Q: The target is an ATP-binding protein from Microbacteriaceae, possibly one domain of it: MSAARTEFDVPATVESLDVVQDRFAVWWDALGIDDVRLRFGLETALAEIAANIVEHTRRTDREAGRGYTVVLDATADELVAVLTDNGRPADVDLRAVTMADVDEESGRGLALAIAALDRLEHRHEDGHNIWTLACSR

The starting nanobody, numbered sequentially along the chain, is: QVQLVQSGGGLVQAGGSLRLSCAASVRDVSLPYMGWYRQAPGKQRELVADINFSGWPNYADSGKGRFTISRDNAKNTVYLQMNRLKPEDTAVYYCHALVVSGGFSFAWGQGTQVTVSS

A: All structures and binding effects here are computed in silico rather than measured.

Q: What happens when the nanobody swaps tryptophan 56 to phenylalanine, phenylalanine 104 to leucine and phenylalanine 106 to tryptophan?

A: The variant badly underperforms the starting design, our reference, in silico. Trp56 in CDR2 originally rests on the target's Asp9 to Pro11, while both CDR3 phenylalanines touch its Ile130. No reliable pose emerges to show which change matters.

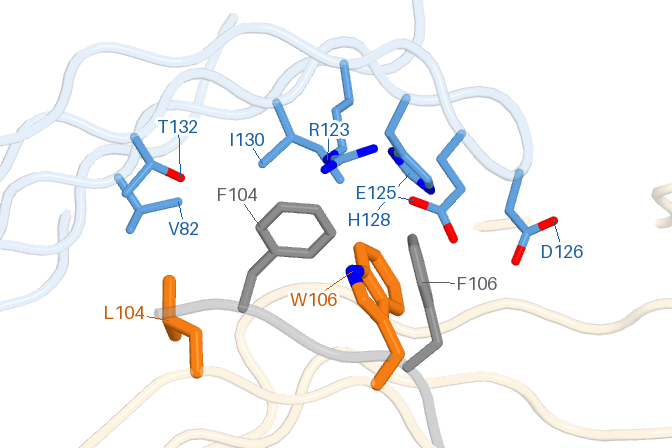
Phenylalanine 104 to leucine and phenylalanine 106 to tryptophan, overlaid on the reference pose near Arg123 and Ile130, with old side chains gray, new ones orange and target residues blue. The close-ups each come from a single predicted structure, whose polar contacts are dashed; a bond that most other predictions lack is treated as absent in the text.

Q: And tyrosine 33 to lysine, serine 54 to tyrosine and glycine 102 to phenylalanine?

A: These are predicted to destabilize the complex greatly. In the reference, CDR1's Tyr33 lies against the target's Thr84 to Asn86 and His128, Ser54 hydrogen-bonds to its Asp9, and Gly102's backbone to its Asp73. Lost ring contact or crowding could be responsible, but the variant's placement is uncertain.

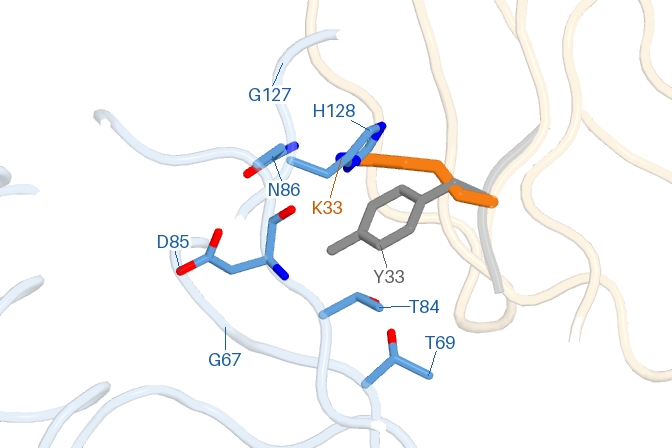
Tyrosine 33 to lysine, overlaid on the reference pose near Thr84 and His128.

Q: What about tyrosine 33 to arginine with asparagine 52 to lysine?

A: The pair underperforms heavily in silico, without a dependable pose. Tyr33 and Asn52 originally touch the target's Asp85 and Asp9 respectively, so nearby acids evidently don't guarantee that positive charges will fit.

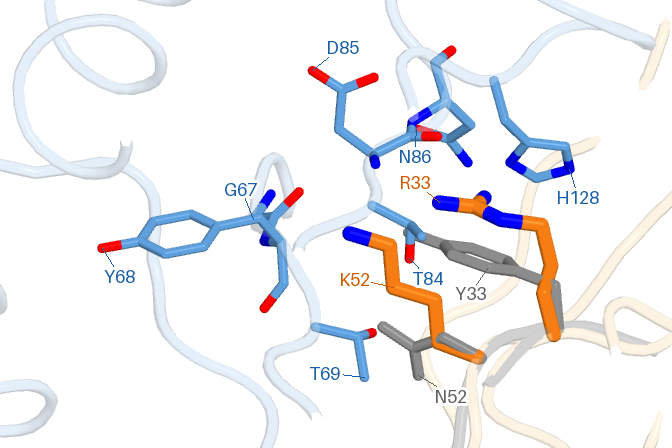
Tyrosine 33 to arginine and asparagine 52 to lysine, overlaid on the reference pose near Thr69 and Asp85.

Q: Proline 32 to lysine, histidine 96 to arginine and serine 101 to asparagine?

A: Strong destabilization is predicted. Pro32 sits on the target's Thr69 in the reference, while the two CDR3 residues only graze the surface. Losing proline may loosen CDR1, though no trustworthy structure supports this.

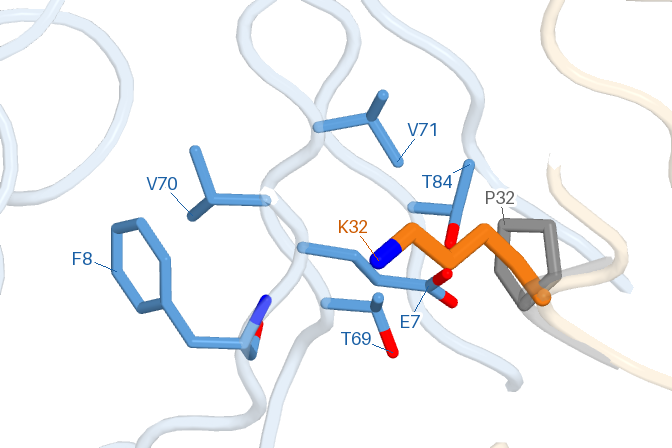
Proline 32 to lysine, overlaid on the reference pose near Thr69.

Q: How does tyrosine 33 to tryptophan fare?

A: It outperforms by a wide margin in silico and becomes the reference. Trp33 keeps contact with the target's Asp85, Asn86 and His128 and adds a hydrogen bond to its Thr84. The binder's Phe53 also gains a backbone hydrogen bond to the target's Asp9. The indole probably suits this polar patch by combining a broad face with an NH donor.

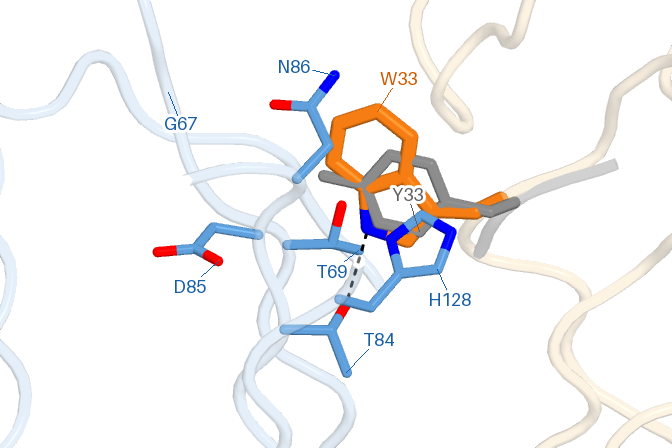
Tyrosine 33 to tryptophan beside Thr84, Asn86 and His128.

Q: Serine 54 to histidine, tryptophan 56 to asparagine and leucine 98 to threonine?

A: This variant is predicted to be much less stable as a complex, and its pose is unresolved. It replaces the hydroxyl near the target's Asp9 and shrinks the side chains covering its Pro11 and Ile130, plausibly sacrificing nonpolar contact.

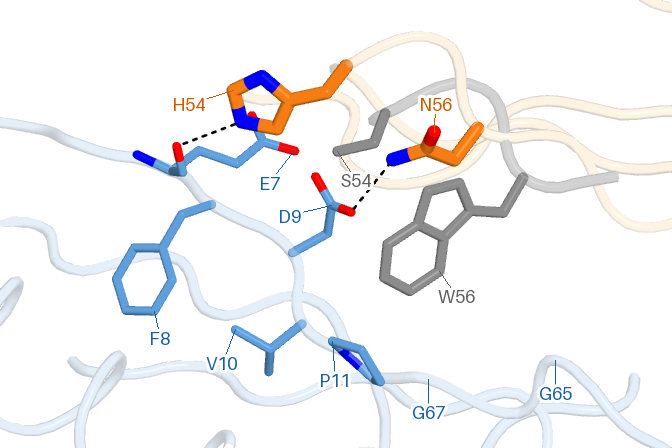
Serine 54 to histidine and tryptophan 56 to asparagine near Asp9 and Pro11.

Q: In CDR3, what about phenylalanine 104 to tyrosine and phenylalanine 106 to isoleucine?

A: They tie with the reference in silico and aren't kept. Tyr104 adds hydrogen bonds to the target's Arg123 and Glu125, but Ile106 gives up most of the ring's contacts. At the target's Asp126, the binder gains contact through Trp108 and loses a hydrogen bond from His96. Gains and losses may cancel.

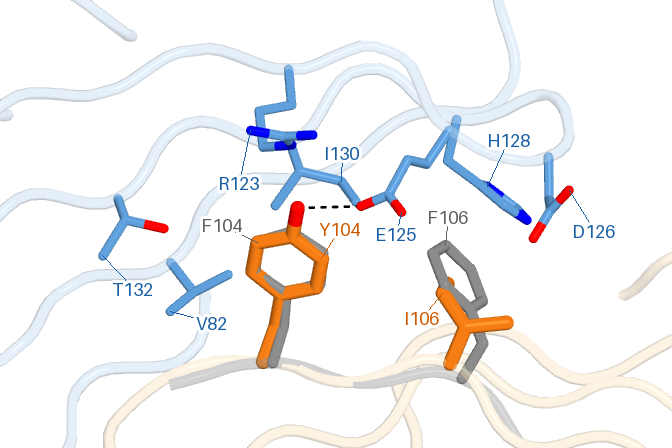
Phenylalanine 104 to tyrosine and phenylalanine 106 to isoleucine near Arg123, Glu125 and Asp126.

Q: Tryptophan 33 to phenylalanine, tryptophan 56 to phenylalanine and glycine 102 to proline?

A: Together they severely underperform in silico. Phenylalanine cannot make Trp33's hydrogen bond to the target's Thr84, and proline lacks glycine's backbone NH. Either might matter, but the binder cannot be placed reliably.

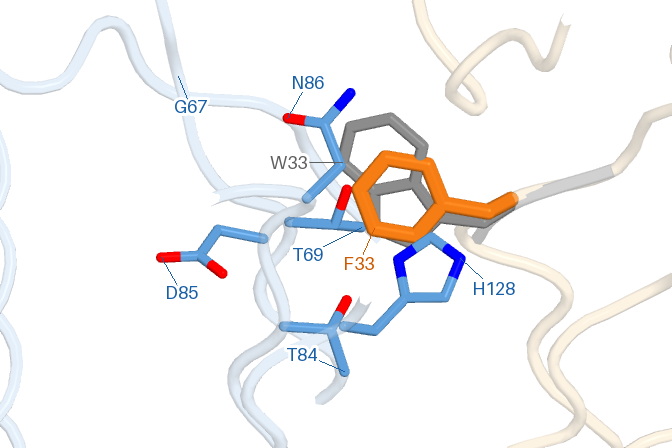
Tryptophan 33 to phenylalanine, overlaid on the reference pose near Thr84.

Q: Phenylalanine 53 to arginine, serine 54 to arginine and glycine 102 to proline?

A: The complex is predicted to be sharply destabilized, with no convincing pose. The original CDR2 pair lies against the target's Glu7 and Asp9. Arginines might disturb that close fit despite complementary charge, or proline might distort CDR3.

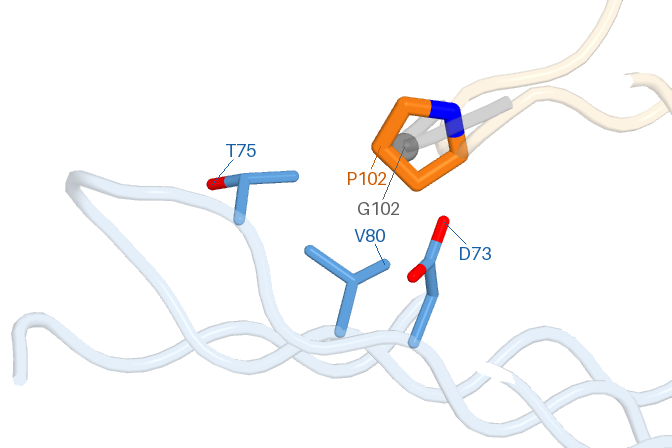
Glycine 102 to proline near Asp73, Thr75 and Val80.

Q: What does aspartate 50 to glutamine do?

A: Predicted stability is essentially unchanged, so Asp50 stays. Both residues hydrogen-bond from CDR2 to the target's Asn86, suggesting the negative charge is dispensable.

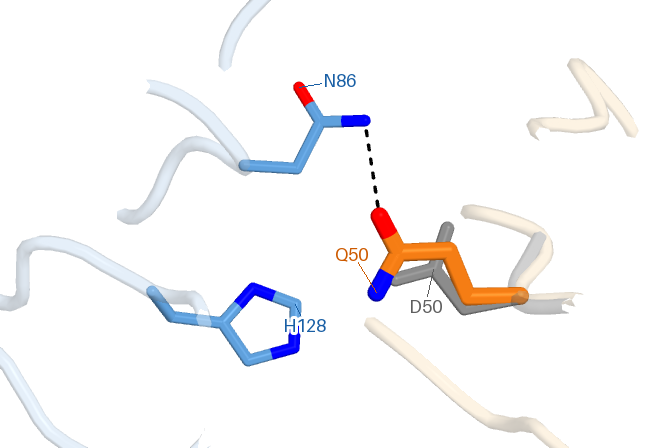
Aspartate 50 to glutamine beside Asn86 and His128.

Q: Serine 30 to proline with leucine 98 to methionine?

A: In silico, this underperforms drastically. Ser30 had hydrogen-bonded to the target's Glu7, and Leu98 had nestled against its Thr84, His128 and Ile130. Proline cannot donate a hydrogen bond, but without a credible pose the cause stays open.

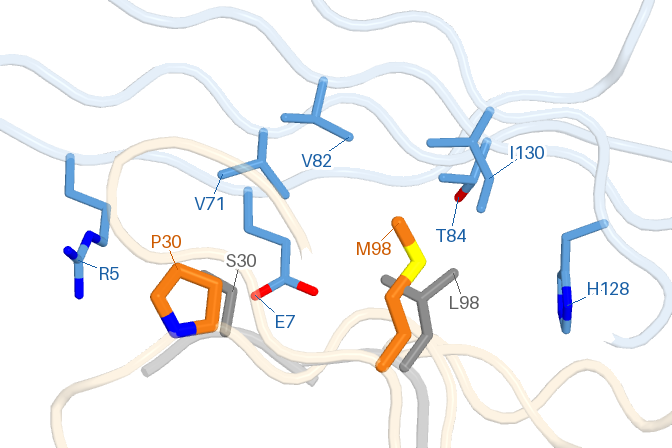
Serine 30 to proline and leucine 98 to methionine near Glu7 and Ile130.

Q: Glycine 102 to leucine, with phenylalanine 104 to tyrosine and phenylalanine 106 to isoleucine?

A: These are predicted to stabilize the complex, and all three enter the reference. Leu102 trades glycine's backbone hydrogen bond for contact with the target's Asp73, Thr75 and Val80. Tyr104 hydrogen-bonds to its Glu125, while Ile106 makes little contact. Since the latter two swaps were neutral as a pair, leucine likely supplies the gain by covering a partly nonpolar patch.

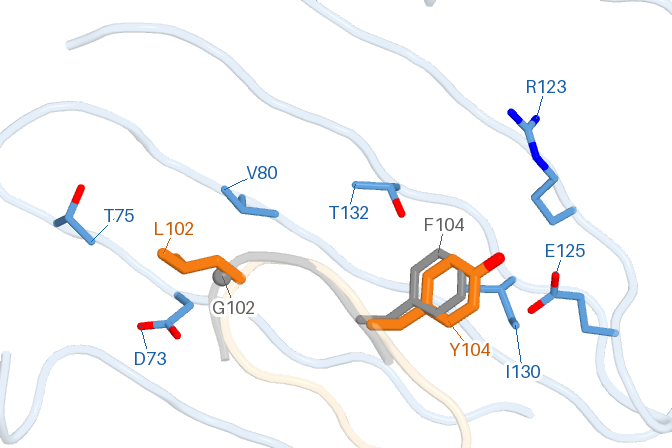
Glycine 102 to leucine and phenylalanine 104 to tyrosine near Val80 and Glu125.

Q: Leucine 31 to tyrosine, tryptophan 33 to phenylalanine and tyrosine 104 to leucine?

A: The variant underperforms greatly in silico, leaving its pose in doubt. Leu31 only brushes the target, but the other swaps remove the groups that hydrogen-bond to its Thr84 and Glu125, making them the likelier causes.

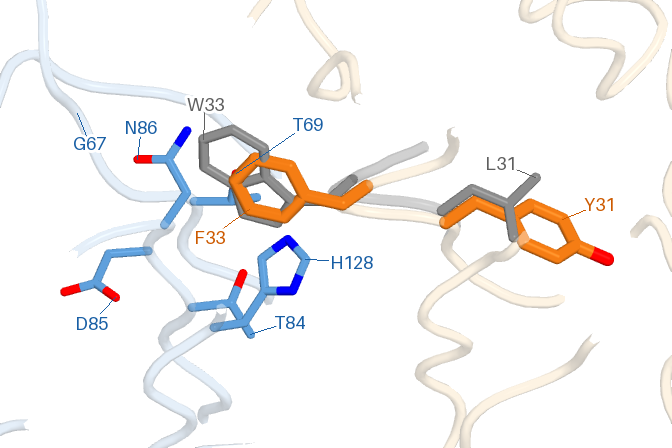
Leucine 31 to tyrosine and tryptophan 33 to phenylalanine, with Thr84 and His128 drawn.

Q: Within CDR2, asparagine 52 to histidine, serine 54 to leucine and tryptophan 56 to tyrosine?

A: A large destabilization is predicted. Positions 52 and 54 lose their hydrogen bonds to the target's Asp9, although His52 finds its Thr69 and Tyr56 shifts toward its Gly65 and Arg66. The binder's Asp28 also loses its bonds to the target's Arg5. The new contacts apparently don't compensate.

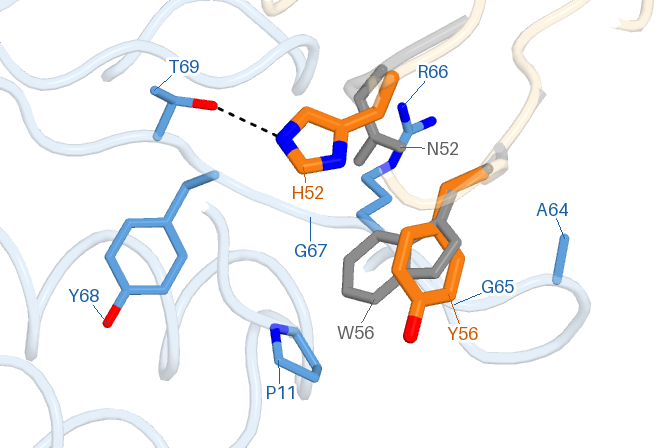
Asparagine 52 to histidine and tryptophan 56 to tyrosine near Pro11 and Thr69, with the old binder overlaid on the new pose.

Q: Tyrosine 104 to tryptophan?

A: It performs on a par in silico, and Tyr104 remains. Tryptophan loses the hydrogen bond to the target's Glu125 but spreads over its Arg123, Glu125 and Ile130, perhaps an even trade.

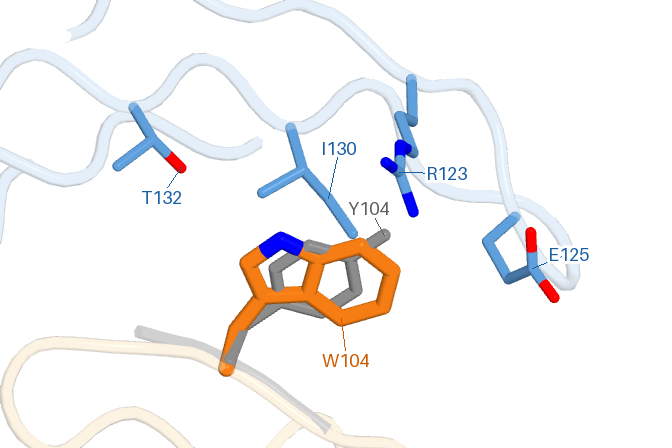
Tyrosine 104 to tryptophan beside Arg123, Glu125 and Ile130.

Q: Leucine 31 to tyrosine with phenylalanine 53 to leucine?

A: This pair outperforms in silico, giving a new reference. Where Phe53 leaned on the target's Glu7, Leu53 also reaches its Phe8, Asp9 and Thr69, with a backbone hydrogen bond to Asp9. Tyr31 stays peripheral. Leucine may fit the strand more snugly, though neither swap is isolated.

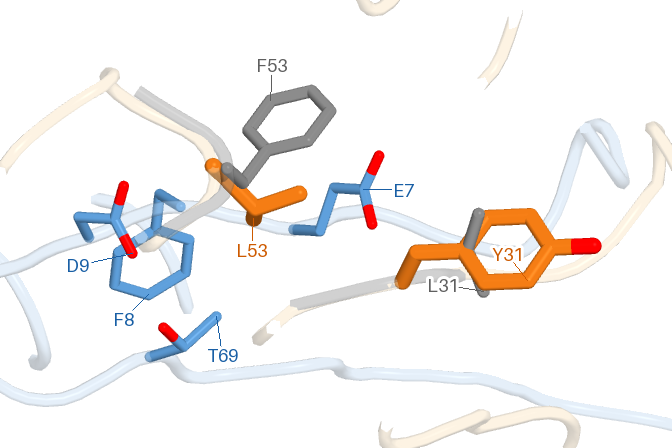
Leucine 31 to tyrosine and phenylalanine 53 to leucine, with Glu7, Phe8, Asp9 and Thr69 drawn.

Q: In CDR1, valine 29 to aspartate and serine 30 to methionine?

A: They are predicted to destabilize the complex substantially. Position 29 hardly meets the target either way. Met30 touches the target's Arg5, Glu7 and Val71 but loses serine's hydrogen bond to Glu7, and the binder's Asp28 loses its salt bridge to Arg5. Added bulk seems a poor substitute for those polar contacts.

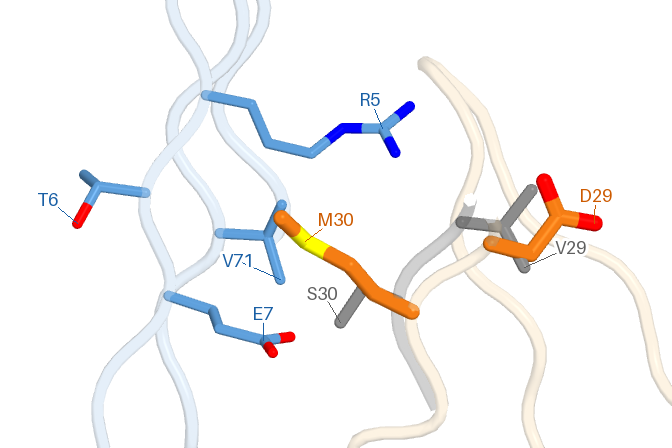
Valine 29 to aspartate and serine 30 to methionine near Arg5 and Glu7.

Q: And aspartate 28 to glycine?

A: It comes out level in silico, so Asp28 is retained. Glycine drops the contacts with the target's Met1 and Ser2 and the salt bridge to its Arg5, keeping only the backbone hydrogen bond to Arg5. That salt bridge therefore seems to add little, and probably doesn't explain the earlier losses.

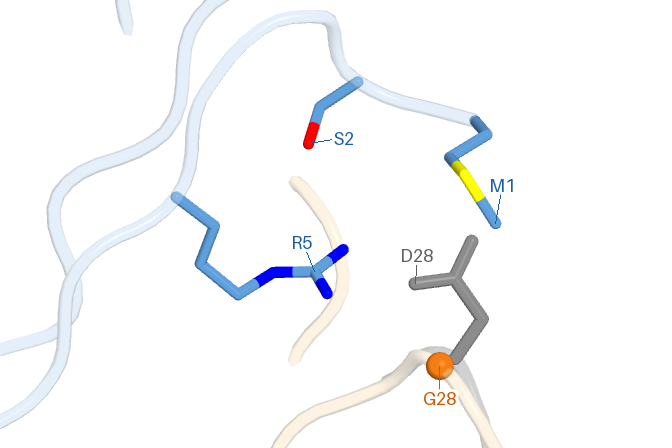
Aspartate 28 to glycine near Met1, Ser2 and Arg5.

Q: Which design is best overall?

A: The reference carrying Tyr31, Trp33, Leu53, Leu102, Tyr104 and Ile106 far outperforms the start in silico: QVQLVQSGGGLVQAGGSLRLSCAASVRDVSYPWMGWYRQAPGKQRELVADINLSGWPNYADSGKGRFTISRDNAKNTVYLQMNRLKPEDTAVYYCHALVVSLGYSIAWGQGTQVTVSS

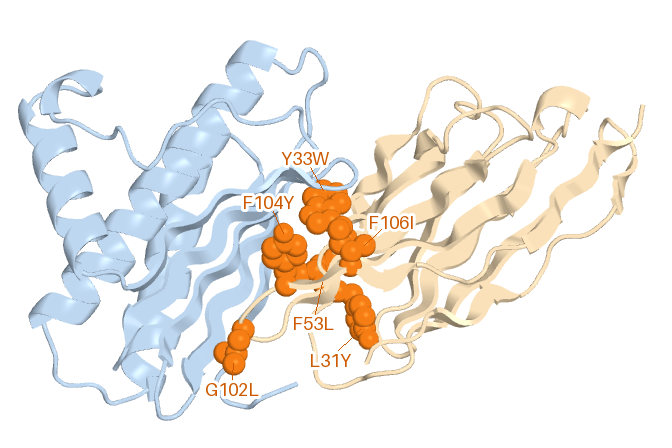
The final complex, with the target pale blue, the binder pale orange and changed side chains as orange spheres.

Q: What does this target want from a binder?

A: The predictions most clearly favor tryptophan at binder position 33, hydrogen-bonding to the target's Thr84, and leucine at 102, covering its Val80. They also favor an aromatic at 104 over the target's Ile130 and, less certainly, leucine at 53 along its Glu7 to Asp9 strand. Positions 28 and 50 look tolerant.

They support keeping the binder's small polar Ser30, Asn52 and Ser54 against the target's Glu7 and Asp9, with Trp56 and Leu98 providing nonpolar contact. They disfavor long positive side chains in CDR1 and CDR2, bulk at 54, and proline at 30 or 102, though these warnings all come from combined swaps.